Student: The target is shikimate kinase from a Planctomycetaceae bacterium: MIITLIGYRGCGKSSVAPLLADALQCEWVDSDAVIEERAGCSIRQIFESEGETGFRLRETETLQALTAADRASTSGCFVIAAGGGAILAERNRELMKNAGPVVWLDAPDATLAARIAGDINTASRRPSLTGQSVTDEVTAVMSIRRPIYLQTATITVDADANSPDEVCRLILSKLNRGNGAQEVRS

The starting nanobody, numbered sequentially, is: DVQLVESGGGLVNPGGSLRLSCAASGRSVSESVVGWFRQAPGKEREFVVAILGDGGTDDAVSLEGRFTISRDNAKNTVYLQINSLRPEDTAVYYCASASYEPDKEDGEVTPRIYWGQGTLVTVSS

Predicted complex (target, then binder):
Amino acid sequence: MIITLIGYRGCGKSSVAPLLADALQCEWVDSDAVIEERAGCSIRQIFESEGETGFRLRETETLQALTAADRASTSGCFVIAAGGGAILAERNRELMKNAGPVVWLDAPDATLAARIAGDINTASRRPSLTGQSVTDEVTAVMSIRRPIYLQTATITVDADANSPDEVCRLILSKLNRGNGAQEVRS
Amino acid sequence: DVQLVESGGGLVNPGGSLRLSCAASGRSVSESVVGWFRQAPGKEREFVVAILGDGGTDDAVSLEGRFTISRDNAKNTVYLQINSLRPEDTAVYYCASASYEPDKEDGEVTPRIYWGQGTLVTVSS
Repeated sequence: MIITLIGYRGCGKSSVAPLLADALQCEWVDSDAVIEERAGCSIRQIFESEGETGFRLRETETLQALTAADRASTSGCFVIAAGGGAILAERNRELMKNAGPVVWLDAPDATLAARIAGDINTASRRPSLTGQSVTDEVTAVMSIRRPIYLQTATITVDADANSPDEVCRLILSKLNRGNGAQEVRS
Repeated sequence: DVQLVESGGGLVNPGGSLRLSCAASGRSVSESVVGWFRQAPGKEREFVVAILGDGGTDDAVSLEGRFTISRDNAKNTVYLQINSLRPEDTAVYYCASASYEPDKEDGEVTPRIYWGQGTLVTVSS
């Protein structure tokens, strides 16, 4: 069973994925880290040499490799923390949904913006290109992405009101109520 | 540098149709998410419709199919077709492009939103 975590930057994928993998006694990966590993260079270097087009091709190739049917054969389970934009390509959505449950870690735009701003240290780190606040940028991006996260997810969990440990327990509860791929109620 | 230039706005009668254009430079419209937003007087900017890099579209449910997005890759241009115009469609319409860039501080790949200047659509009452 391959479980993929999706959601925007700040939703908690990196905190939840290791907890979930530990609870299921399986391995986990960050798909962006695997992209870098397979490329032999950083994502920044991929963008500089190959642009966004090259990154997107590598992202799809990486997800195809990670969602291969034999990936979970060793422990019966495998967890993927997908990049926030992985859901933008239809091929990637198909790969994730065909491999097993897709879990959307959902949070309000304001919560995502606050977590992103906390990671940046201060607003002086840099402004957006339009001069908009981090909140305004998150709101615009999530306006486009929420319908796509919703249609891709088989399970949705509230990552705002719940700690990473609580989110993990909610995911486990929804997986245990039968056939996680078919029991999602968003 | 990414630049987006909207055009095609103007004064139209109710029930009419209008096609807005968004000419892009500095990035291909086929490689990024391009969307339309609008801001009516006294209201917040709201999402209208987007076209994804693979050609899929994503629209606001409340607009009931009156707004159609399309893309011409050869002209590097995205279009918004607005049909059955109503006075409540009066707004400044903005083209936006979402492109992925590594964040310099934490290295995470996040979208950056580039906005056009907007084009005014006025529907007479």

Every structure and effect on binding here is computed, not measured.

What comes of mutating the binder's CDR3, glutamate 101 to tyrosine and glutamate 108 to arginine?

Tutor: The pair is expected to reduce affinity sharply, and no reliable complex emerges. Glu101 only grazes the target's Phe47, but Glu108 forms a salt bridge with its Arg9. Arginine would set two positive charges together, a plausible cause.

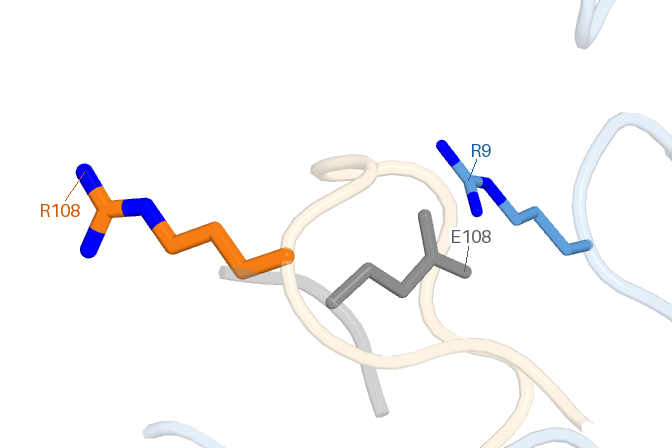
Glutamate 108 to arginine, overlaid on the template's pose near target Arg9, with the old side chain gray, the new orange and the target's residues blue. Each close-up shows one of several predicted models, with close polar atoms joined by dashes; the text goes by what most predictions agree on, which may be fewer bonds.

Student: What about tyrosine 100 to tryptophan, aspartate 103 to tryptophan and arginine 112 to aspartate, all in CDR3?

Tutor: These too are expected to reduce affinity greatly, leaving the pose uncertain. Tyr100 lies against the target's Phe47, Glu52, Leu88 and Arg145, where a larger ring may not fit. Asp103's salt bridge to target Arg126 goes, possibly outweighing any relief from removing Arg112's positive charge nearby.

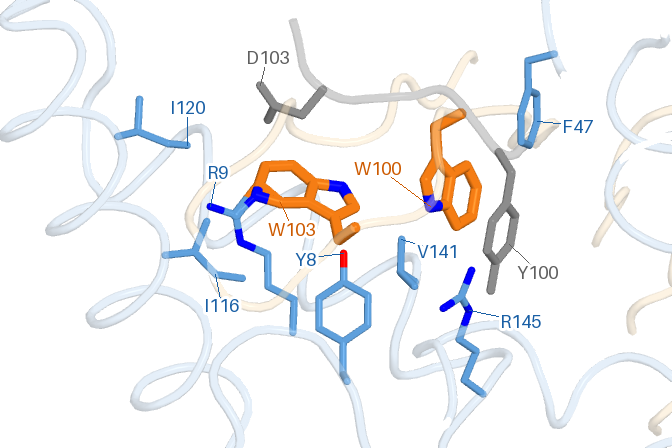
Tyrosine 100 to tryptophan and aspartate 103 to tryptophan, with target Arg9, Phe47 and Arg145.

Student: And glutamate 105 to glutamine with aspartate 106 to serine, in the same loop?

Tutor: That is expected to reduce affinity. Neither residue at 105 touches the target consistently, while serine gives up Asp106's salt bridge to target Arg9. A new bridge from binder Asp59 to target Arg93 apparently fails to compensate.

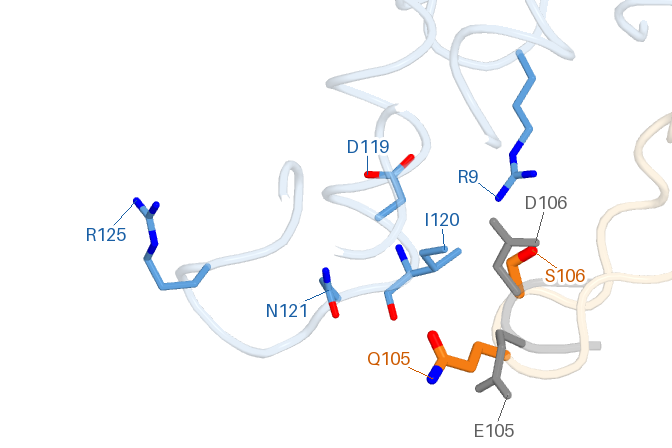
Glutamate 105 to glutamine and aspartate 106 to serine, near target Arg9 and Arg125.

Student: How does arginine 27 to alanine in CDR1 fare, with isoleucine 113 to valine in CDR3?

Tutor: A large reduction in affinity is expected, with no dependable placement. Alanine cannot keep Arg27's salt bridge to target Glu52, and valine shortens a side chain resting on the target's Glu137, Ala140 and Val141. Either could matter.

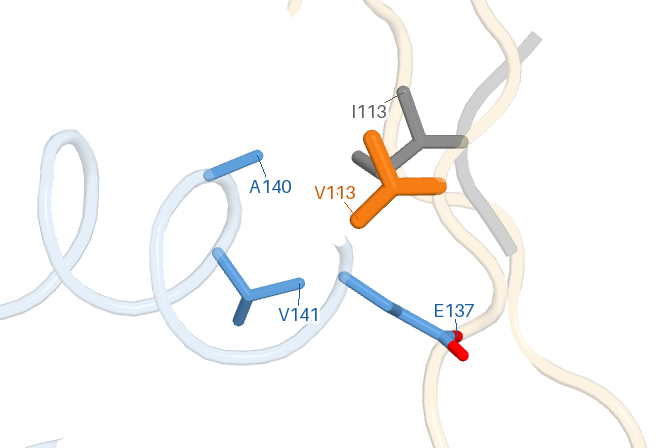
Isoleucine 113 to valine, beside target Glu137, Ala140 and Val141.

Student: Suppose CDR3 takes proline 102 to valine, isoleucine 113 to lysine and tyrosine 114 to asparagine?

Tutor: The variant is expected to reduce affinity severely, and its position is unresolved. Pro102 sits against the target's Arg44 and Phe47 and may stiffen the loop. Lysine brings charge to Ile113's largely nonpolar site, while Tyr114 has no lasting contact to lose.

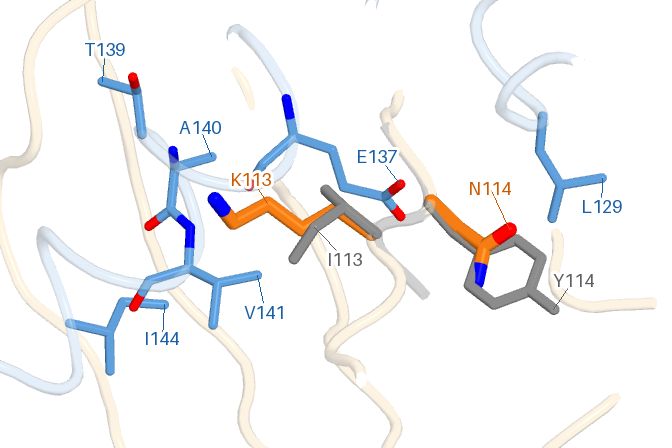
Isoleucine 113 to lysine and tyrosine 114 to asparagine, overlaid on the template's pose near target Glu137, Ala140 and Val141.

Student: What of leucine 52 to phenylalanine in CDR2, and proline 111 to valine in CDR3?

Tutor: Together they are expected to reduce affinity substantially, without a credible pose. Leu52 meets target Ile148, and Pro111 nestles against target Tyr8 and Val141. Both replacements are hydrophobic, so shape or backbone geometry may be the problem.

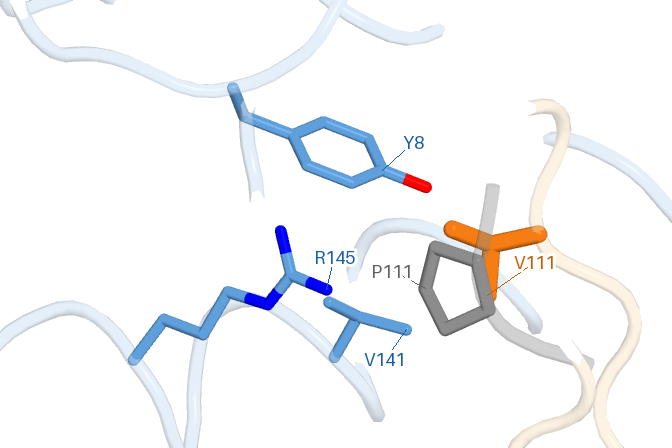
Proline 111 to valine, with target Tyr8, Val141 and Arg145.

Student: And valine 33 to isoleucine in CDR1, with proline 111 to alanine?

Tutor: Expect these to reduce affinity steeply. The binder shifts: residue 33 keeps target Leu88 but loses Ile144, and residue 111 keeps target Val141 but loses Tyr8. Binder Tyr100 also leaves the target's Phe47, suggesting that small changes here unsettle the wider fit.

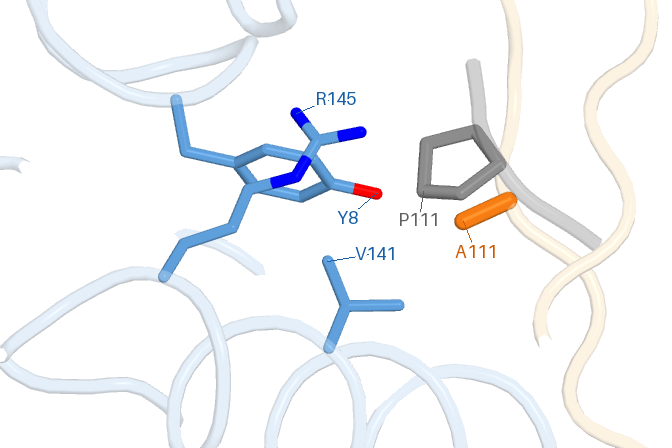
Proline 111 to alanine, with target Tyr8, Val141 and Arg145.

Student: What happens with glutamate 105 to glutamine and glutamate 108 to tryptophan?

Tutor: They are expected to reduce affinity heavily, and no trustworthy complex forms. Glu105 has no stable target partner, so suspicion falls on tryptophan, which cannot replace Glu108's salt bridge with target Arg9.

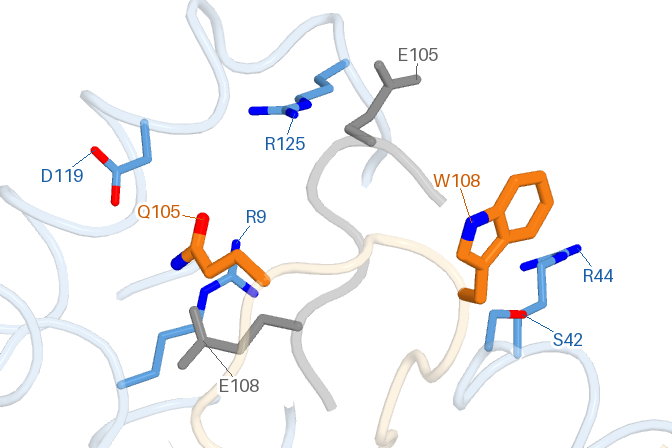
Glutamate 105 to glutamine and glutamate 108 to tryptophan, overlaid on the template's pose near target Arg9, Arg44 and Arg125.

Student: How about tyrosine 100 to tryptophan with proline 111 to leucine?

Tutor: Again a large reduction in affinity is expected, and the docking is uncertain. Tryptophan lacks the hydroxyl that presumably hydrogen-bonds to the target's Gly85 backbone and Arg145. Leucine removes the compact ring beside target Tyr8, and both additions of bulk may crowd the interface.

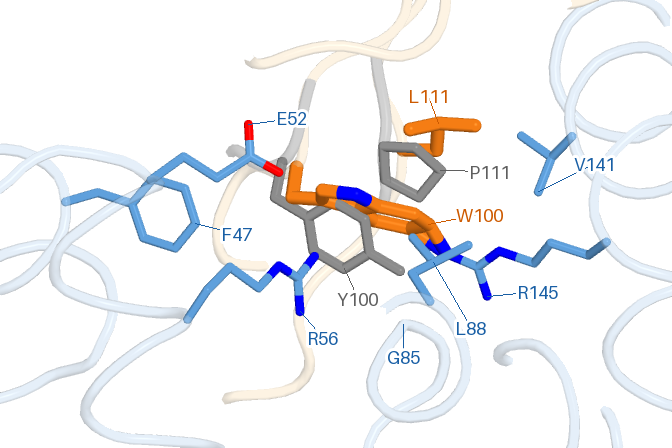
Tyrosine 100 to tryptophan and proline 111 to leucine, with target Phe47, Gly85, Val141 and Arg145.

Student: What about aspartate 58 to phenylalanine in CDR2, and valine 109 to isoleucine in CDR3?

Tutor: This pair is expected to enhance affinity greatly, and the variant replaces the starting design as the template. Asp58 touches only target Pro147, whereas phenylalanine also reaches Arg93, Ile148 and Gln151. Ile109 keeps valine's partners, the target's Ile43 and Phe47. Covering more nonpolar surface probably helps, though neither mutation appears alone.

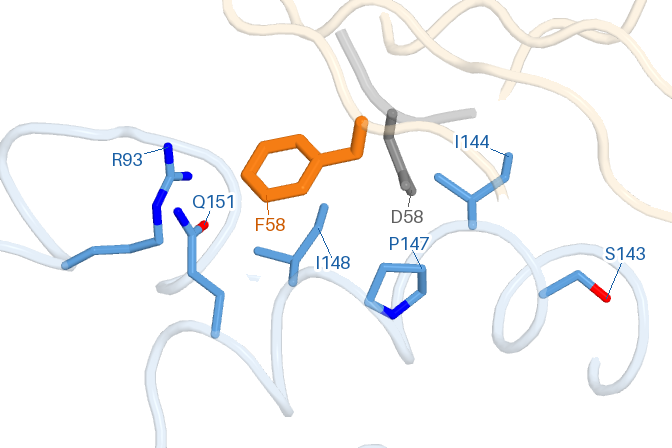
Aspartate 58 to phenylalanine, with target Arg93, Pro147, Ile148 and Gln151.

Student: On that template, what do valine 33 to alanine, leucine 52 to isoleucine and aspartate 106 to serine do?

Tutor: They are expected to reduce affinity drastically, leaving no convincing pose. Val33 and Leu52 cover the target's Leu88, Ile144 and Ile148, and shrinking one while rebranching the other could leave gaps. Asp106 now merely brushes target Arg44 and Arg125.

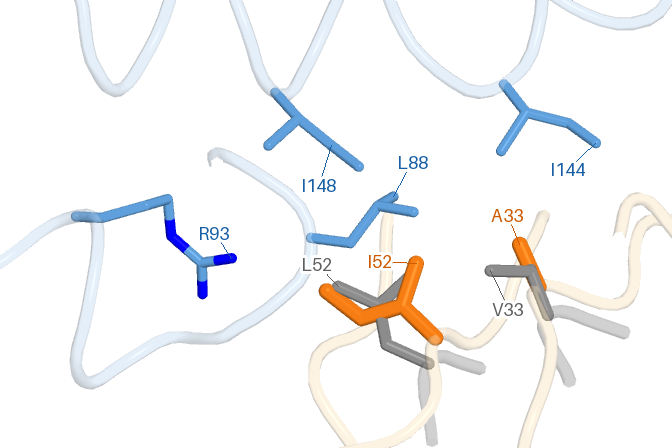
Leucine 52 to isoleucine and valine 33 to alanine, with target Leu88, Ile144 and Ile148.

Student: And phenylalanine 58 to valine, aspartate 106 to histidine and isoleucine 113 to leucine?

Tutor: These are expected to enhance affinity, giving a new template. Val58 retains only target Pro147 and Ile148, so a ring seems unnecessary. His106 makes no steady contact, and Leu113 keeps target Ala140 and Val141 while adding a backbone hydrogen bond to Glu137. Binder Pro102 gains target Ile43, but Tyr100 loses some interactions, so the contacts don't clearly explain the gain.

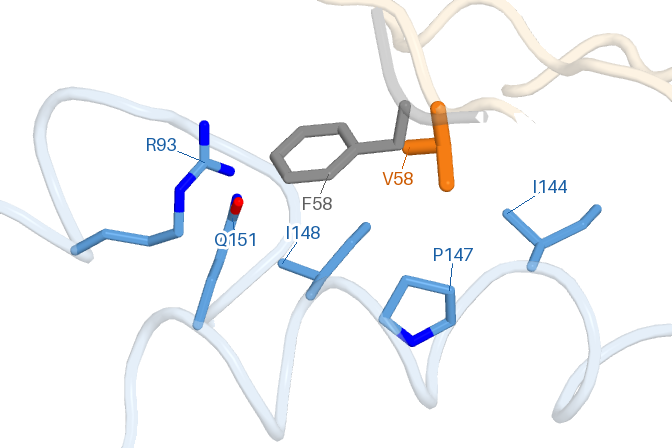
Phenylalanine 58 to valine, with target Arg93, Pro147, Ile148 and Gln151.

Student: What follows from leucine 52 to phenylalanine, isoleucine 109 to alanine and proline 111 to isoleucine?

Tutor: The trio is expected to reduce affinity markedly, with no settled pose. Alanine is probably too short for Ile109's partners, the target's Ile43, Phe47 and Phe55. The other mutations could disturb the fit against target Leu88 and Ile148, and against Tyr8 and Val141.

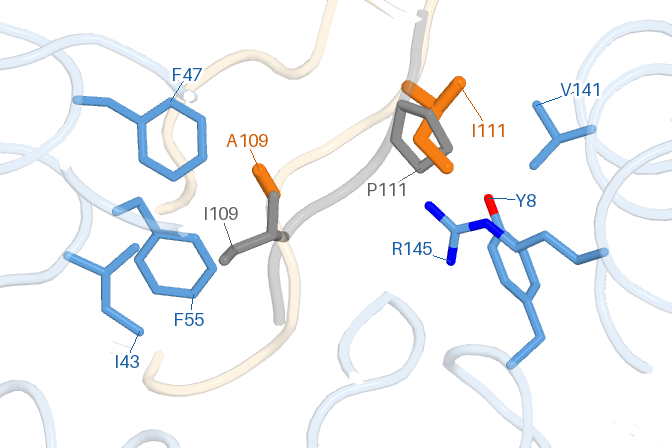
Proline 111 to isoleucine and isoleucine 109 to alanine, with target Tyr8, Ile43, Phe47, Phe55 and Val141.

Student: How about aspartate 54 to valine in CDR2, and alanine 98 to lysine in CDR3?

Tutor: A major reduction in affinity is expected, and the binder has no clear placement. Asp54 hydrogen-bonds to the backbone of target Glu90 despite their like charges, which valine's side chain cannot do. Ala98 only skims target Glu52, and a long lysine may lack room.

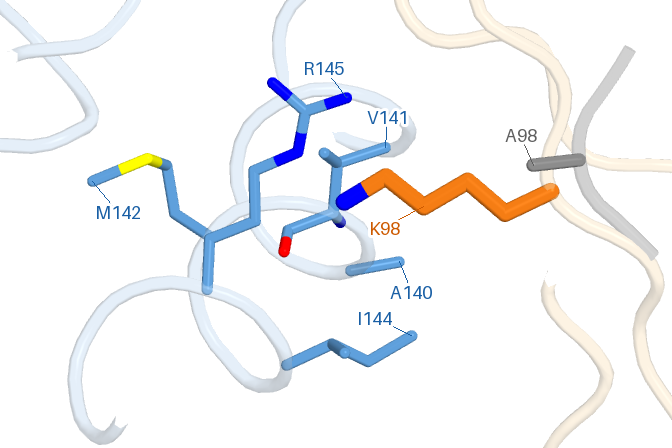
Alanine 98 to lysine, overlaid on the template's pose near target Val141, Ile144 and Arg145.

Student: What about tyrosine 100 to aspartate, with leucine 113 to isoleucine?

Tutor: They are expected to enhance affinity, and both enter the template. Aspartate gives up tyrosine's contact with the target's Phe47 but forms salt bridges with Arg56 and Arg145, which plausibly outweigh the like charge of neighboring Glu52. The restored Ile113 keeps the backbone bond to target Glu137 and packs against it instead of Ala140. Binder Glu108 also regains its bridge to target Arg9.

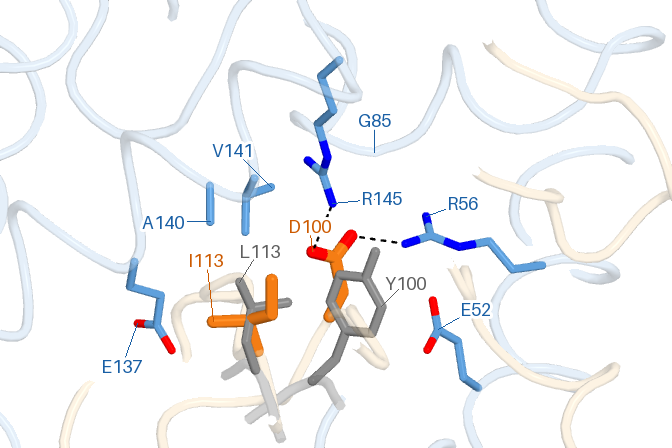
Tyrosine 100 to aspartate and leucine 113 to isoleucine, with target Glu52, Arg56, Glu137, Val141 and Arg145.

Student: And leucine 52 to alanine, with aspartate 103 to tyrosine and threonine 110 to leucine in CDR3?

Tutor: These are expected to reduce affinity, so the template stands. Tyr103 hydrogen-bonds to target Asp119 where aspartate had only glancing contacts, and Leu110 trades a hydrogen bond to target Arg9 for packing that extends to Ile116 and Ile120. But Ala52 loses target Ile148 and hardly reaches Leu88, and binder Arg112 loses a salt bridge to target Glu137. Those losses may dominate.

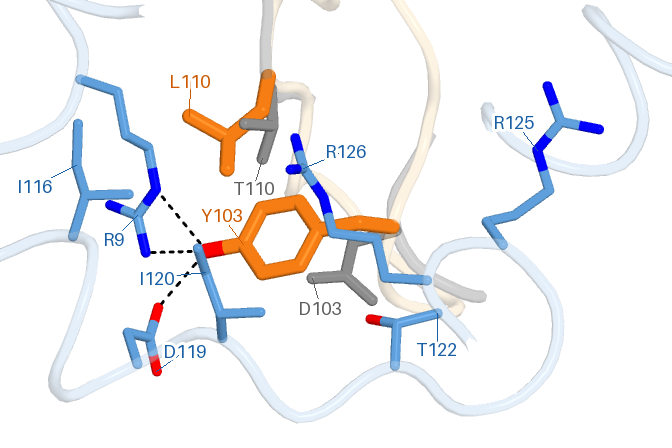
Aspartate 103 to tyrosine and threonine 110 to leucine, with target Arg9, Ile116, Asp119 and Ile120.

Student: Which design comes out best overall?

Tutor: The current template, carrying Val58, Asp100, His106 and Ile109. It has a confidently predicted interface and is expected to enhance affinity greatly over the start: DVQLVESGGGLVNPGGSLRLSCAASGRSVSESVVGWFRQAPGKEREFVVAILGDGGTVDAVSLEGRFTISRDNAKNTVYLQINSLRPEDTAVYYCASASDEPDKEHGEITPRIYWGQGTLVTVSS

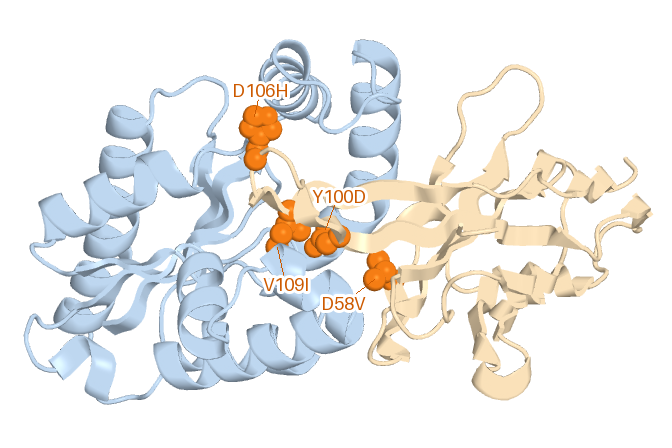
The final complex, target pale blue and binder pale orange, with side chains that differ from the start as orange spheres.

Student: So what does this target want from a binder?

Tutor: The predictions favor close-fitting hydrophobic side chains over the target's Leu88 and its helix from Ala140 to Ile148. The binder supplies Val33, Leu52, valine or phenylalanine at 58, isoleucine or leucine at 113, and framework Phe37, Phe47 and Trp115. In CDR3, Pro111 suits target Tyr8 and Val141, Pro102 suits Arg44 and Phe47, and Ile109 suits Ile43 and Phe55.

They also favor acids facing the target's arginines: Asp100 for Arg56 and Arg145, and Glu108 for Arg9. Binder Asp54 and Thr110 add hydrogen bonds. Avoid tryptophan at 100, a positive or bulky residue at 108, lysine at 113, and replacing Val33, Leu52 or Pro111. Every variant combines mutations, so each single-position preference remains an inference.